The target is a dTTP/UTP pyrophosphatase from Chlorobiales.

Target sequence: MLTCLVKLLLASKSPRRQSLLRLTTLPFSILPIEADESFDARLSPADIVMRLSEHKAKHAAAQYPEHAAQGVILSADTIVVIDRTVLNKPANFDEAVSMLTRLQGRTHYVFTGFALLSPERLHCDYERTAVTFAPMTREEIEFYIHTAQPFDKAGSYGIQDDLGACFIERIEGCYYNVVGLPLAKLYQALKFFPDLFIHSKTTLPS

Starting binder sequence: MSEEELEELAKERMIELYRLAQFGGERDEEEEEMERLLEEIEEIARKLPDNEKVRRSAEFSARMLERFREKRR

The two are predicted to dock like this:
Amino acid sequence: MLTCLVKLLLASKSPRRQSLLRLTTLPFSILPIEADESFDARLSPADIVMRLSEHKAKHAAAQYPEHAAQGVILSADTIVVIDRTVLNKPANFDEAVSMLTRLQGRTHYVFTGFALLSPERLHCDYERTAVTFAPMTREEIEFYIHTAQPFDKAGSYGIQDDLGACFIERIEGCYYNVVGLPLAKLYQALKFFPDLFIHSKTTLPS
Amino acid sequence: MSEEELEELAKERMIELYRLAQFGGERDEEEEEMERLLEEIEEIARKLPDNEKVRRSAEFSARMLERFREKRR
Repeated sequence: MLTCLVKLLLASKSPRRQSLLRLTTLPFSILPIEADESFDARLSPADIVMRLSEHKAKHAAAQYPEHAAQGVILSADTIVVIDRTVLNKPANFDEAVSMLTRLQGRTHYVFTGFALLSPERLHCDYERTAVTFAPMTREEIEFYIHTAQPFDKAGSYGIQDDLGACFIERIEGCYYNVVGLPLAKLYQALKFFPDLFIHSKTTLPS
Repeated sequence: MSEEELEELAKERMIELYRLAQFGGERDEEEEEMERLLEEIEEIARKLPDNEKVRRSAEFSARMLERFREKRR
């Protein structure tokens, strides 16, 4: 019988989320998906990220029904919030400048939600992390965008592996939440699915 | 050189120019080096007229040099 015996299924194209999930030491497979990221702006930031994550998990389950029947789908979504405004991924250079101009020298909040979906249950949660930027001049903002190309990141910045790290004065909360997965909360939630911690000896072809 | 290699070269020259503009002294030597770097970037832009990344690097570098000159006046 050939089935996917790796029970944890990451519904994400994000290389950052893949790298973070490896830190759990749990084996997992990737379910590539394209999901609608639109949301009702009237919802709270926590509700936005949890509903986007739930939607993404359910979309993945529909697209990969055989995997969904035998495993637990993990999905996540991240937004950046300042002044009650959600900052998504910038569409172009000018939008990235606008976002970073708004963020520089201030504290904003990063929300990452996740969903764990199995045939028996759905578990959603989120984490909130405060991030304080150092002041940035317009030239520093433009230089950052030119060098880091942060167009795939909410708020037009990263904290881990580019120059953006040099402009983060402090964080209050989970660092990994800012990168893309609130690992401490996620790991506790994964314990509700104890079969994930029991490995099968049967391997899939690579 | 491939277009990707030329893009990377233009980016490297822009980074050098930016660093001189932001952290260098306000001397003729720094201005002359920034001028050489900008010319290299502009040559790459002429080879790749439809490349937006290189065009933006050239425009940014030119603005940085002009800001440097303004500070010296």

All structures here are predicted, and every outcome is computed from their interfaces rather than measured.

## Variant 1: position 64

Q: What does Met64→Arg do in the binder's third helix?

A: It ranks lower than the starting design, which serves as the reference. A flexible hydrophobic side chain becomes a charged one, but neither binder docks reliably in the model, so contacts cannot explain the result.

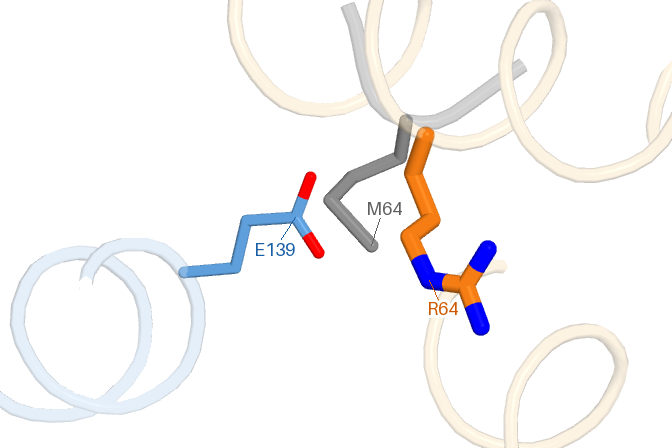
Met64→Arg with target Glu139, showing the old side chain in gray, the new one in orange and the target in blue. Here and below, any dashes link polar atoms that lie close in one sampled model; some don't hold up in repeat predictions, and the text doesn't count them.

## Variant 2: position 53

Q: How does Lys53→Arg, also in helix 3, fare?

A: The ranking is about the same, and the reference stays. Arginine keeps the positive charge and offers more hydrogen-bond donors, but the binder's placement remains uncertain.

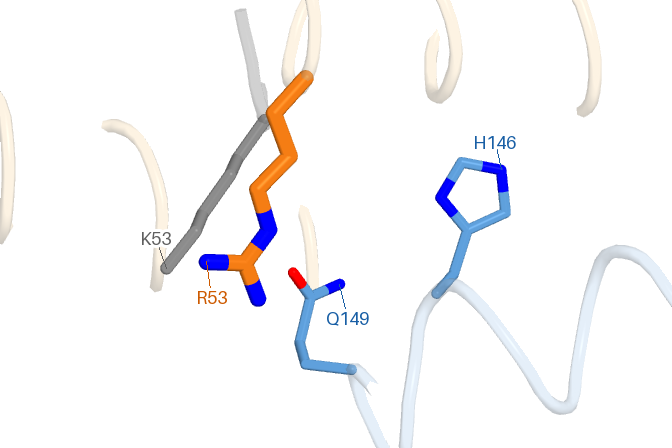
Lys53→Arg with target His146 and Gln149.

## Variant 3: positions 11, 56, 64 and 67

Q: What follows from Lys11→Phe + Arg56→Glu + Met64→Leu + Arg67→Ile?

A: The variant is predicted to bind worse and is dropped. Helices 1 and 3 lose positive charge and become more hydrophobic overall. With no dependable pose, the loss cannot be traced to any one mutation.

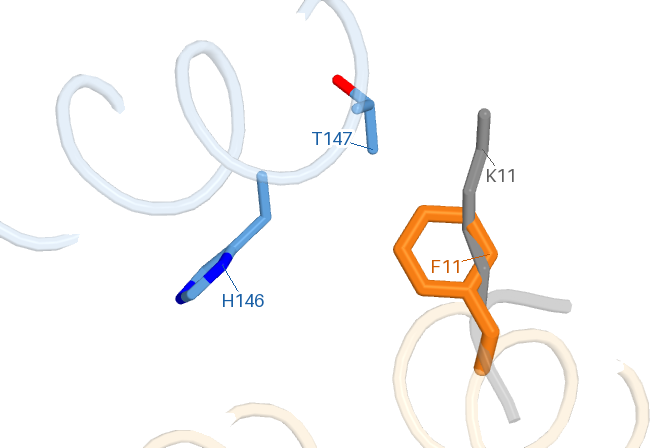
Lys11→Phe with target His146 and Thr147.

## Variant 4: position 67

Q: What happens with Arg67→Ser, late in helix 3?

A: Predicted binding is essentially unchanged, and the mutation is not kept. A long, charged side chain becomes small and polar, but neither model is firm enough to reveal this position's role.

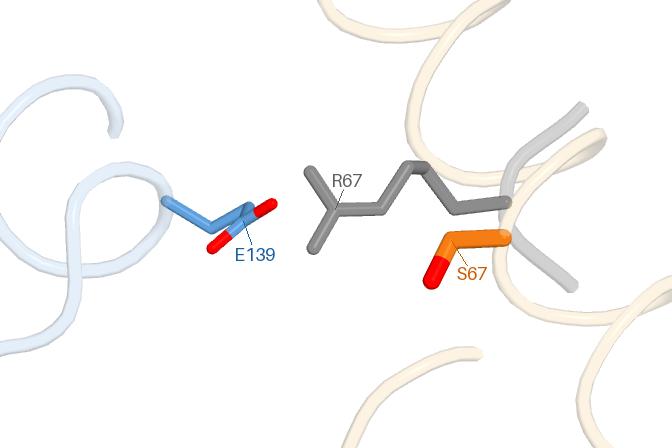
Arg67→Ser with target Glu139.

## Variant 5: positions 18, 22, 56 and 67

Q: How does Tyr18→Gln + Gln22→Glu + Arg56→Gln + Arg67→Tyr compare?

A: It is a predicted loss, so the starting design remains the reference. Helix 1 trades away an aromatic ring and gains an acid, while helix 3 loses positive charge. Docking is still too uncertain to supply a reason.

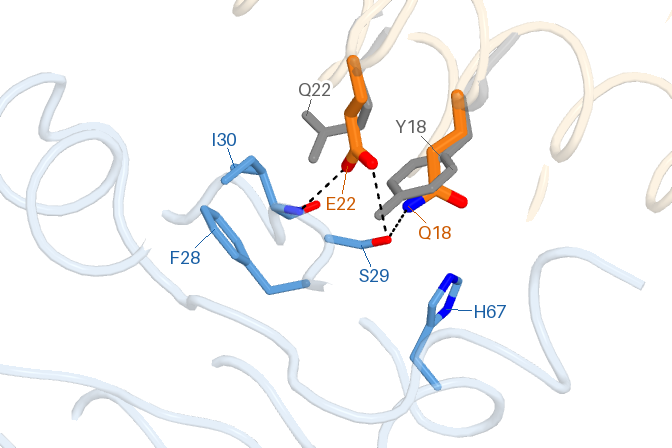
Tyr18→Gln + Gln22→Glu with target Phe28, Ser29, Ile30 and His67, the reference overlaid on the variant's pose.

## Variant 6: positions 11, 14, 22 and 60

Q: What comes of Lys11→Thr + Met14→His + Gln22→Asp + Phe60→Tyr?

A: It ranks about level with the reference and is not adopted, although it does take up a defined pose. From helix 1, His14 hydrogen-bonds to the target's His146 and rests against it, while Thr11 grazes target Thr147. Tyr60 in helix 3 also meets His146. However, the binder's Asp22 lies near target Glu139, and repulsion between these acids may offset the new contacts.

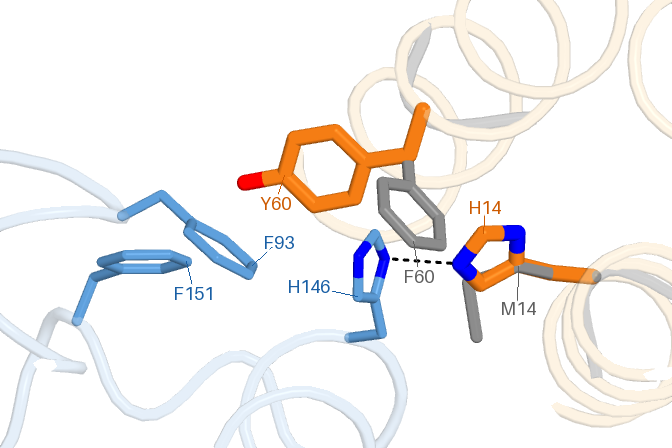
Phe60→Tyr + Met14→His with target Phe93, His146 and Phe151, the reference overlaid on the variant's pose.

## Variant 7: position 57

Q: What is the effect of Ser57→Ile in helix 3?

A: The modelled interaction gets stronger, and this variant becomes the reference. The serine version had no settled pose, whereas Ile57 packs against the target's His146. A branched hydrocarbon can cover a histidine ring better than a small hydroxyl side chain, which probably helps seat the binder.

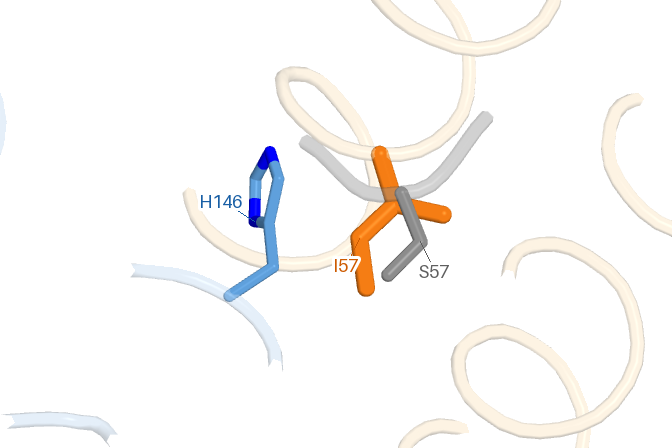
Ser57→Ile with target His146.

## Variant 8: position 56

Q: How does the neighbouring mutation Arg56→Tyr fare?

A: It ranks far lower and is discarded. In the reference, Arg56 lies against the target's Phe93 and forms a salt bridge with target Asp94. With tyrosine, the binder no longer docks convincingly. Arginine seems suited to both partners, offering a long, flat surface to the ring and a positive charge to the acid, which tyrosine cannot supply.

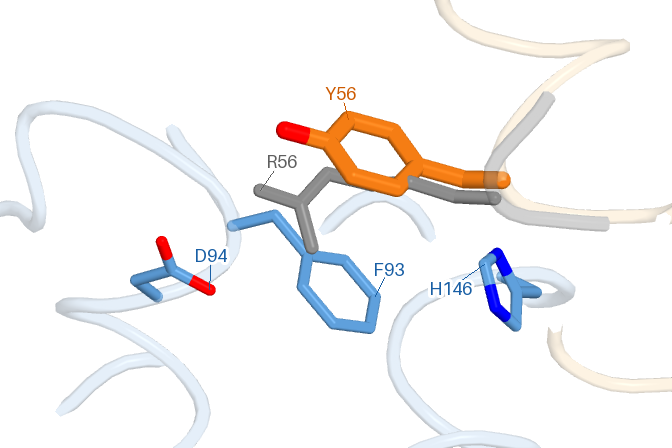
Arg56→Tyr with target Phe93, Asp94 and His146.

## Variant 9: position 18

Q: What does Tyr18→Trp do in helix 1?

A: This binder is predicted to bind more tightly and takes over as the reference. Tyr18 packed against the target's Phe143. Trp18 keeps that contact and also reaches Glu139 and Glu140 on the same target helix. The larger ring system probably buries more surface, including the glutamates' nonpolar stems.

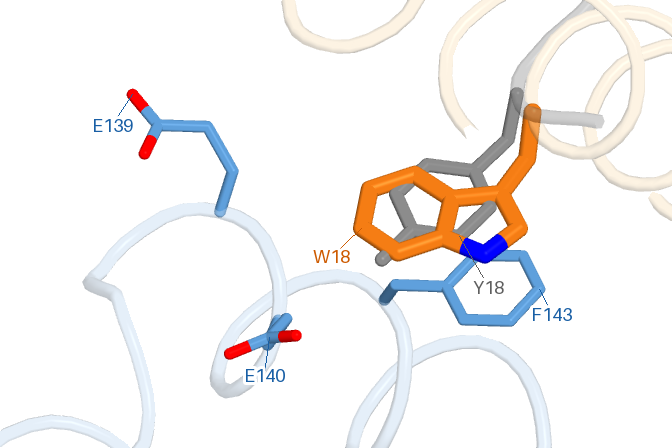
Tyr18→Trp with target Glu139, Glu140 and Phe143.

## Variant 10: positions 11, 14, 18 and 56

Q: What results from Lys11→Tyr + Met14→Thr + Trp18→Leu + Arg56→Asp?

A: A large predicted loss results, and the reference stands. Lys11 had only brushed the target's His146 and Thr147, but Met14 covered target Phe143 and His146, and Trp18 spanned Glu139, Glu140 and Phe143. Threonine and leucine offer less surface, while Asp56 puts an acid where arginine paired with target Asp94. The pose becomes unreliable, and any of these mutations could contribute.

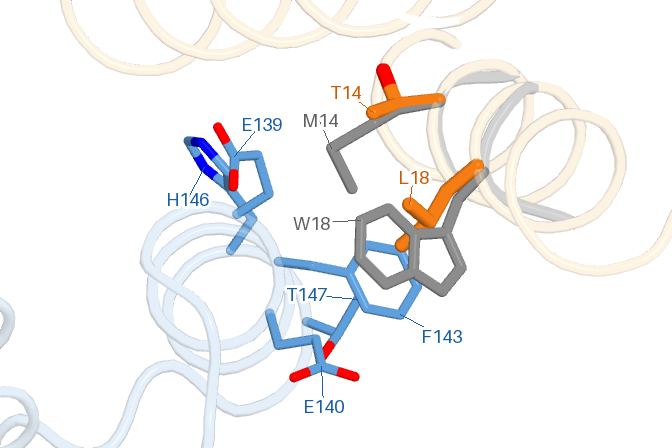
Trp18→Leu + Met14→Thr with target Glu139, Glu140, Phe143, His146 and Thr147, the variant overlaid on the reference pose.

## Variant 11: position 14

Q: How does Met14→Leu in helix 1 compare?

A: It ranks higher and is carried forward. Leu14 touches the same target rings as methionine, Phe143 and His146, so the contacts alone do not explain the gain. The less flexible leucine may fit them more snugly. Elsewhere, the binder's Lys53 comes to rest on target Gln149, while its Met64 loses contact with target Glu139.

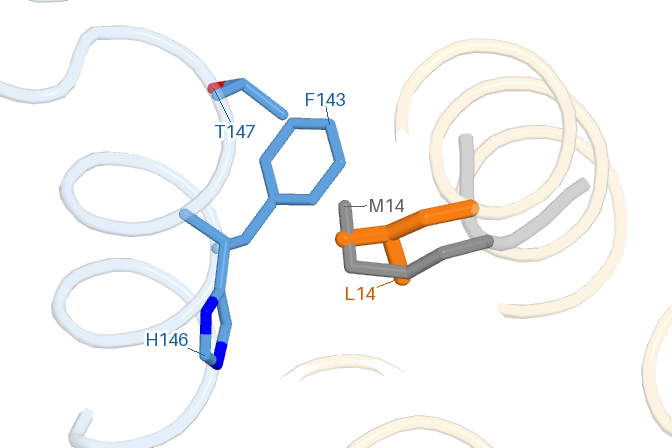
Met14→Leu with target Phe143, His146 and Thr147.

## Variant 12: position 53

Q: What happens with Lys53→Ala in helix 3?

A: The modelled interaction holds about steady, and the reference keeps its lysine. Lys53 lay against Gln149 in a target loop, which alanine hardly reaches. Meanwhile the binder's Glu7 gains a hydrogen bond to Gln149. Either that bond compensates or the lysine contact was worth little.

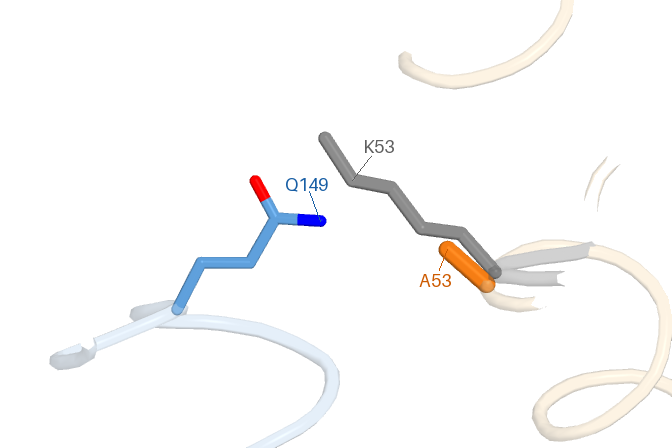
Lys53→Ala with target Gln149.

## Variant 13: positions 43, 50, 53 and 67

Q: What follows from Glu43→Ala + Asp50→Gly + Lys53→Arg + Arg67→Lys?

A: The variant is predicted to bind better, and all four mutations enter the reference. Arg53 retains the packing against target Gln149 and adds hydrogen bonds to that residue and to the backbone of target His146. Lys67, like the arginine before it, lies against target Glu139 and forms a salt bridge with it. The binder's Met64 also regains contact with Glu139.

Positions 43, in helix 2, and 50, in a loop, make no lasting target contact before or after, though removing their acids may suit this acidic site. Arg53 is a plausible contributor, but the gain belongs to the set. Alone, in the poorly docked starting design, that mutation made no clear difference.

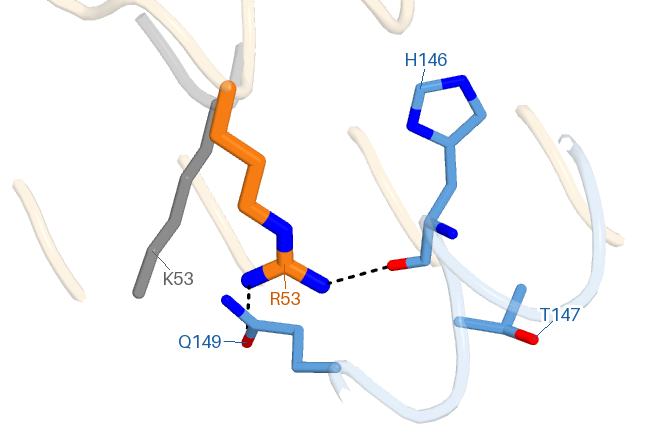
Lys53→Arg with target His146, Thr147 and Gln149.

## Variant 14: positions 11, 14, 57 and 64

Q: How does Lys11→His + Leu14→Asp + Ile57→Phe + Met64→His fare?

A: It is predicted to bind much more weakly and is set aside. In the reference, Lys11 meets target Thr147, Leu14 meets Phe143 and His146, Ile57 meets His146, and Met64 meets Glu139. The variant has no trustworthy pose. Burying Asp14's charge against those rings is probably costly, and Phe57 may be too bulky, but neither effect is isolated.

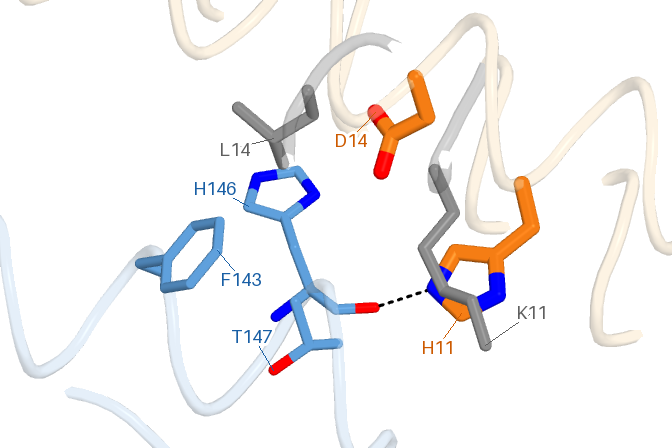
Lys11→His + Leu14→Asp with target Phe143, His146 and Thr147.

## Variant 15: positions 11, 14, 56 and 57

Q: What comes of Lys11→His + Leu14→Asn + Arg56→Tyr + Ile57→Phe?

A: The modelled interaction gets much weaker, leaving the reference in place. Docking again becomes uncertain. The mutations replace side chains that packed against the target's Phe93, Phe143, His146 and Thr147, and remove the salt bridge to its Asp94. Arg56→Tyr already caused a large predicted loss alone, so this result says little about the others.

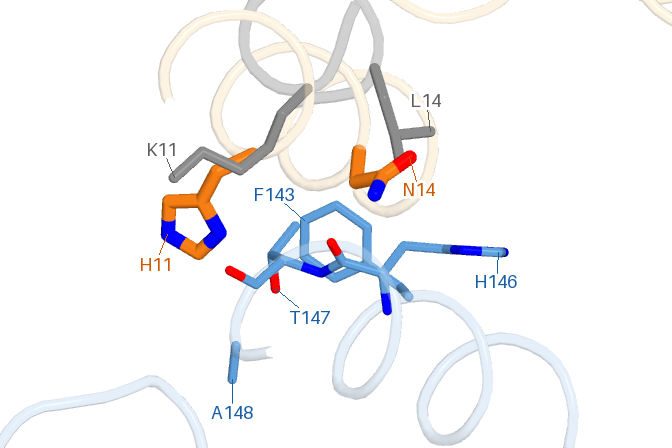
Leu14→Asn + Lys11→His with target Phe143, His146, Thr147 and Ala148, the variant overlaid on the reference pose.

## Variant 16: positions 14, 15, 53 and 67

Q: What is the effect of Leu14→Tyr + Ile15→Phe + Arg53→Thr + Lys67→Tyr?

A: It ranks far below the reference, loses its defined pose and is not kept. Leu14 and Ile15 both packed against target Phe143, with Ile15 also on Thr147, and larger rings may crowd that spot. Thr53 is probably too short for arginine's hydrogen bonds to target His146 and Gln149, and Tyr67 cannot form a salt bridge with target Glu139. These possible causes cannot be separated.

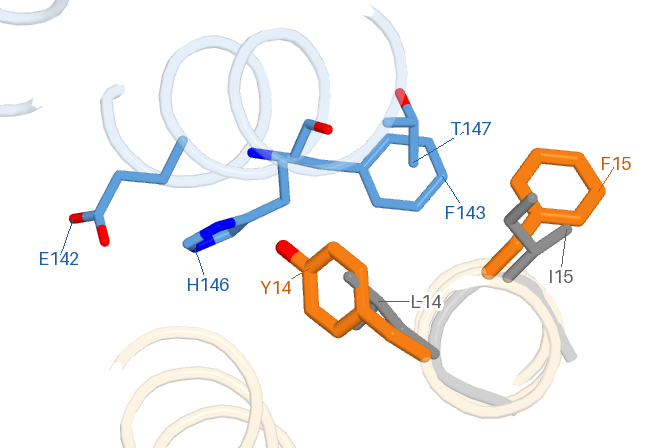
Ile15→Phe + Leu14→Tyr with target Glu142, Phe143, His146 and Thr147, the variant overlaid on the reference pose.

## What the predictions favor

Variant 13 is the best design overall. It ranks far higher than the start and has a confidently modelled interface, carrying Met14→Leu + Tyr18→Trp + Glu43→Ala + Asp50→Gly + Lys53→Arg + Ser57→Ile + Arg67→Lys.

Final binder sequence: MSEEELEELAKERLIELWRLAQFGGERDEEEEEMERLLEEIEAIARKLPGNERVRRIAEFSARMLEKFREKRR

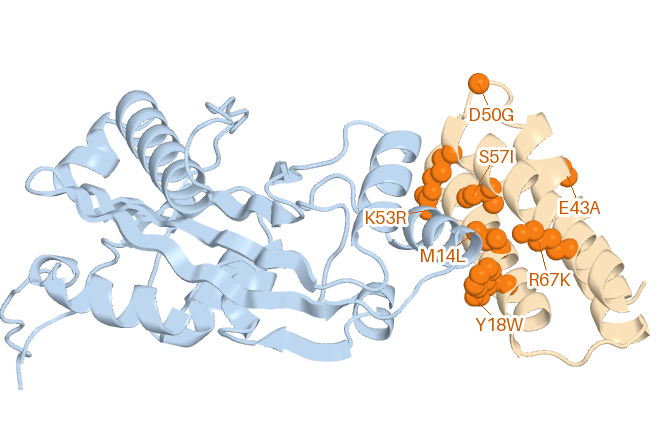
The final complex, with the target in pale blue, the binder in pale orange and side chains that differ from the start as orange spheres.

The predictions favor hydrophobic cover from binder helices 1 and 3 over the target helix bearing Phe143 and His146. Single mutations support leucine at binder position 14, tryptophan at 18 and isoleucine at 57. The binder's Ile15 adds packing against Phe143 and Thr147, Phe60 spans Glu139, Glu142, Phe143 and His146, and Met64 and Lys11 rest on Glu139 and Thr147 respectively.

Around that core, the models favor long, positively charged side chains. Binder Arg56, against target Phe93 and Asp94, has the clearest support. The binder's Arg63 pairs with target Glu142, its Lys67 pairs with Glu139, and its Arg53 hydrogen-bonds to Gln149 and the His146 backbone, though their individual worth is less certain.

The firmest thing to avoid is giving up Arg56, as every variant that replaced it ranked lower. Combined mutations also suggest caution with small polar or acidic residues at binder position 14, bulky rings at 14, 15 and 57, and acids near the target's Glu139.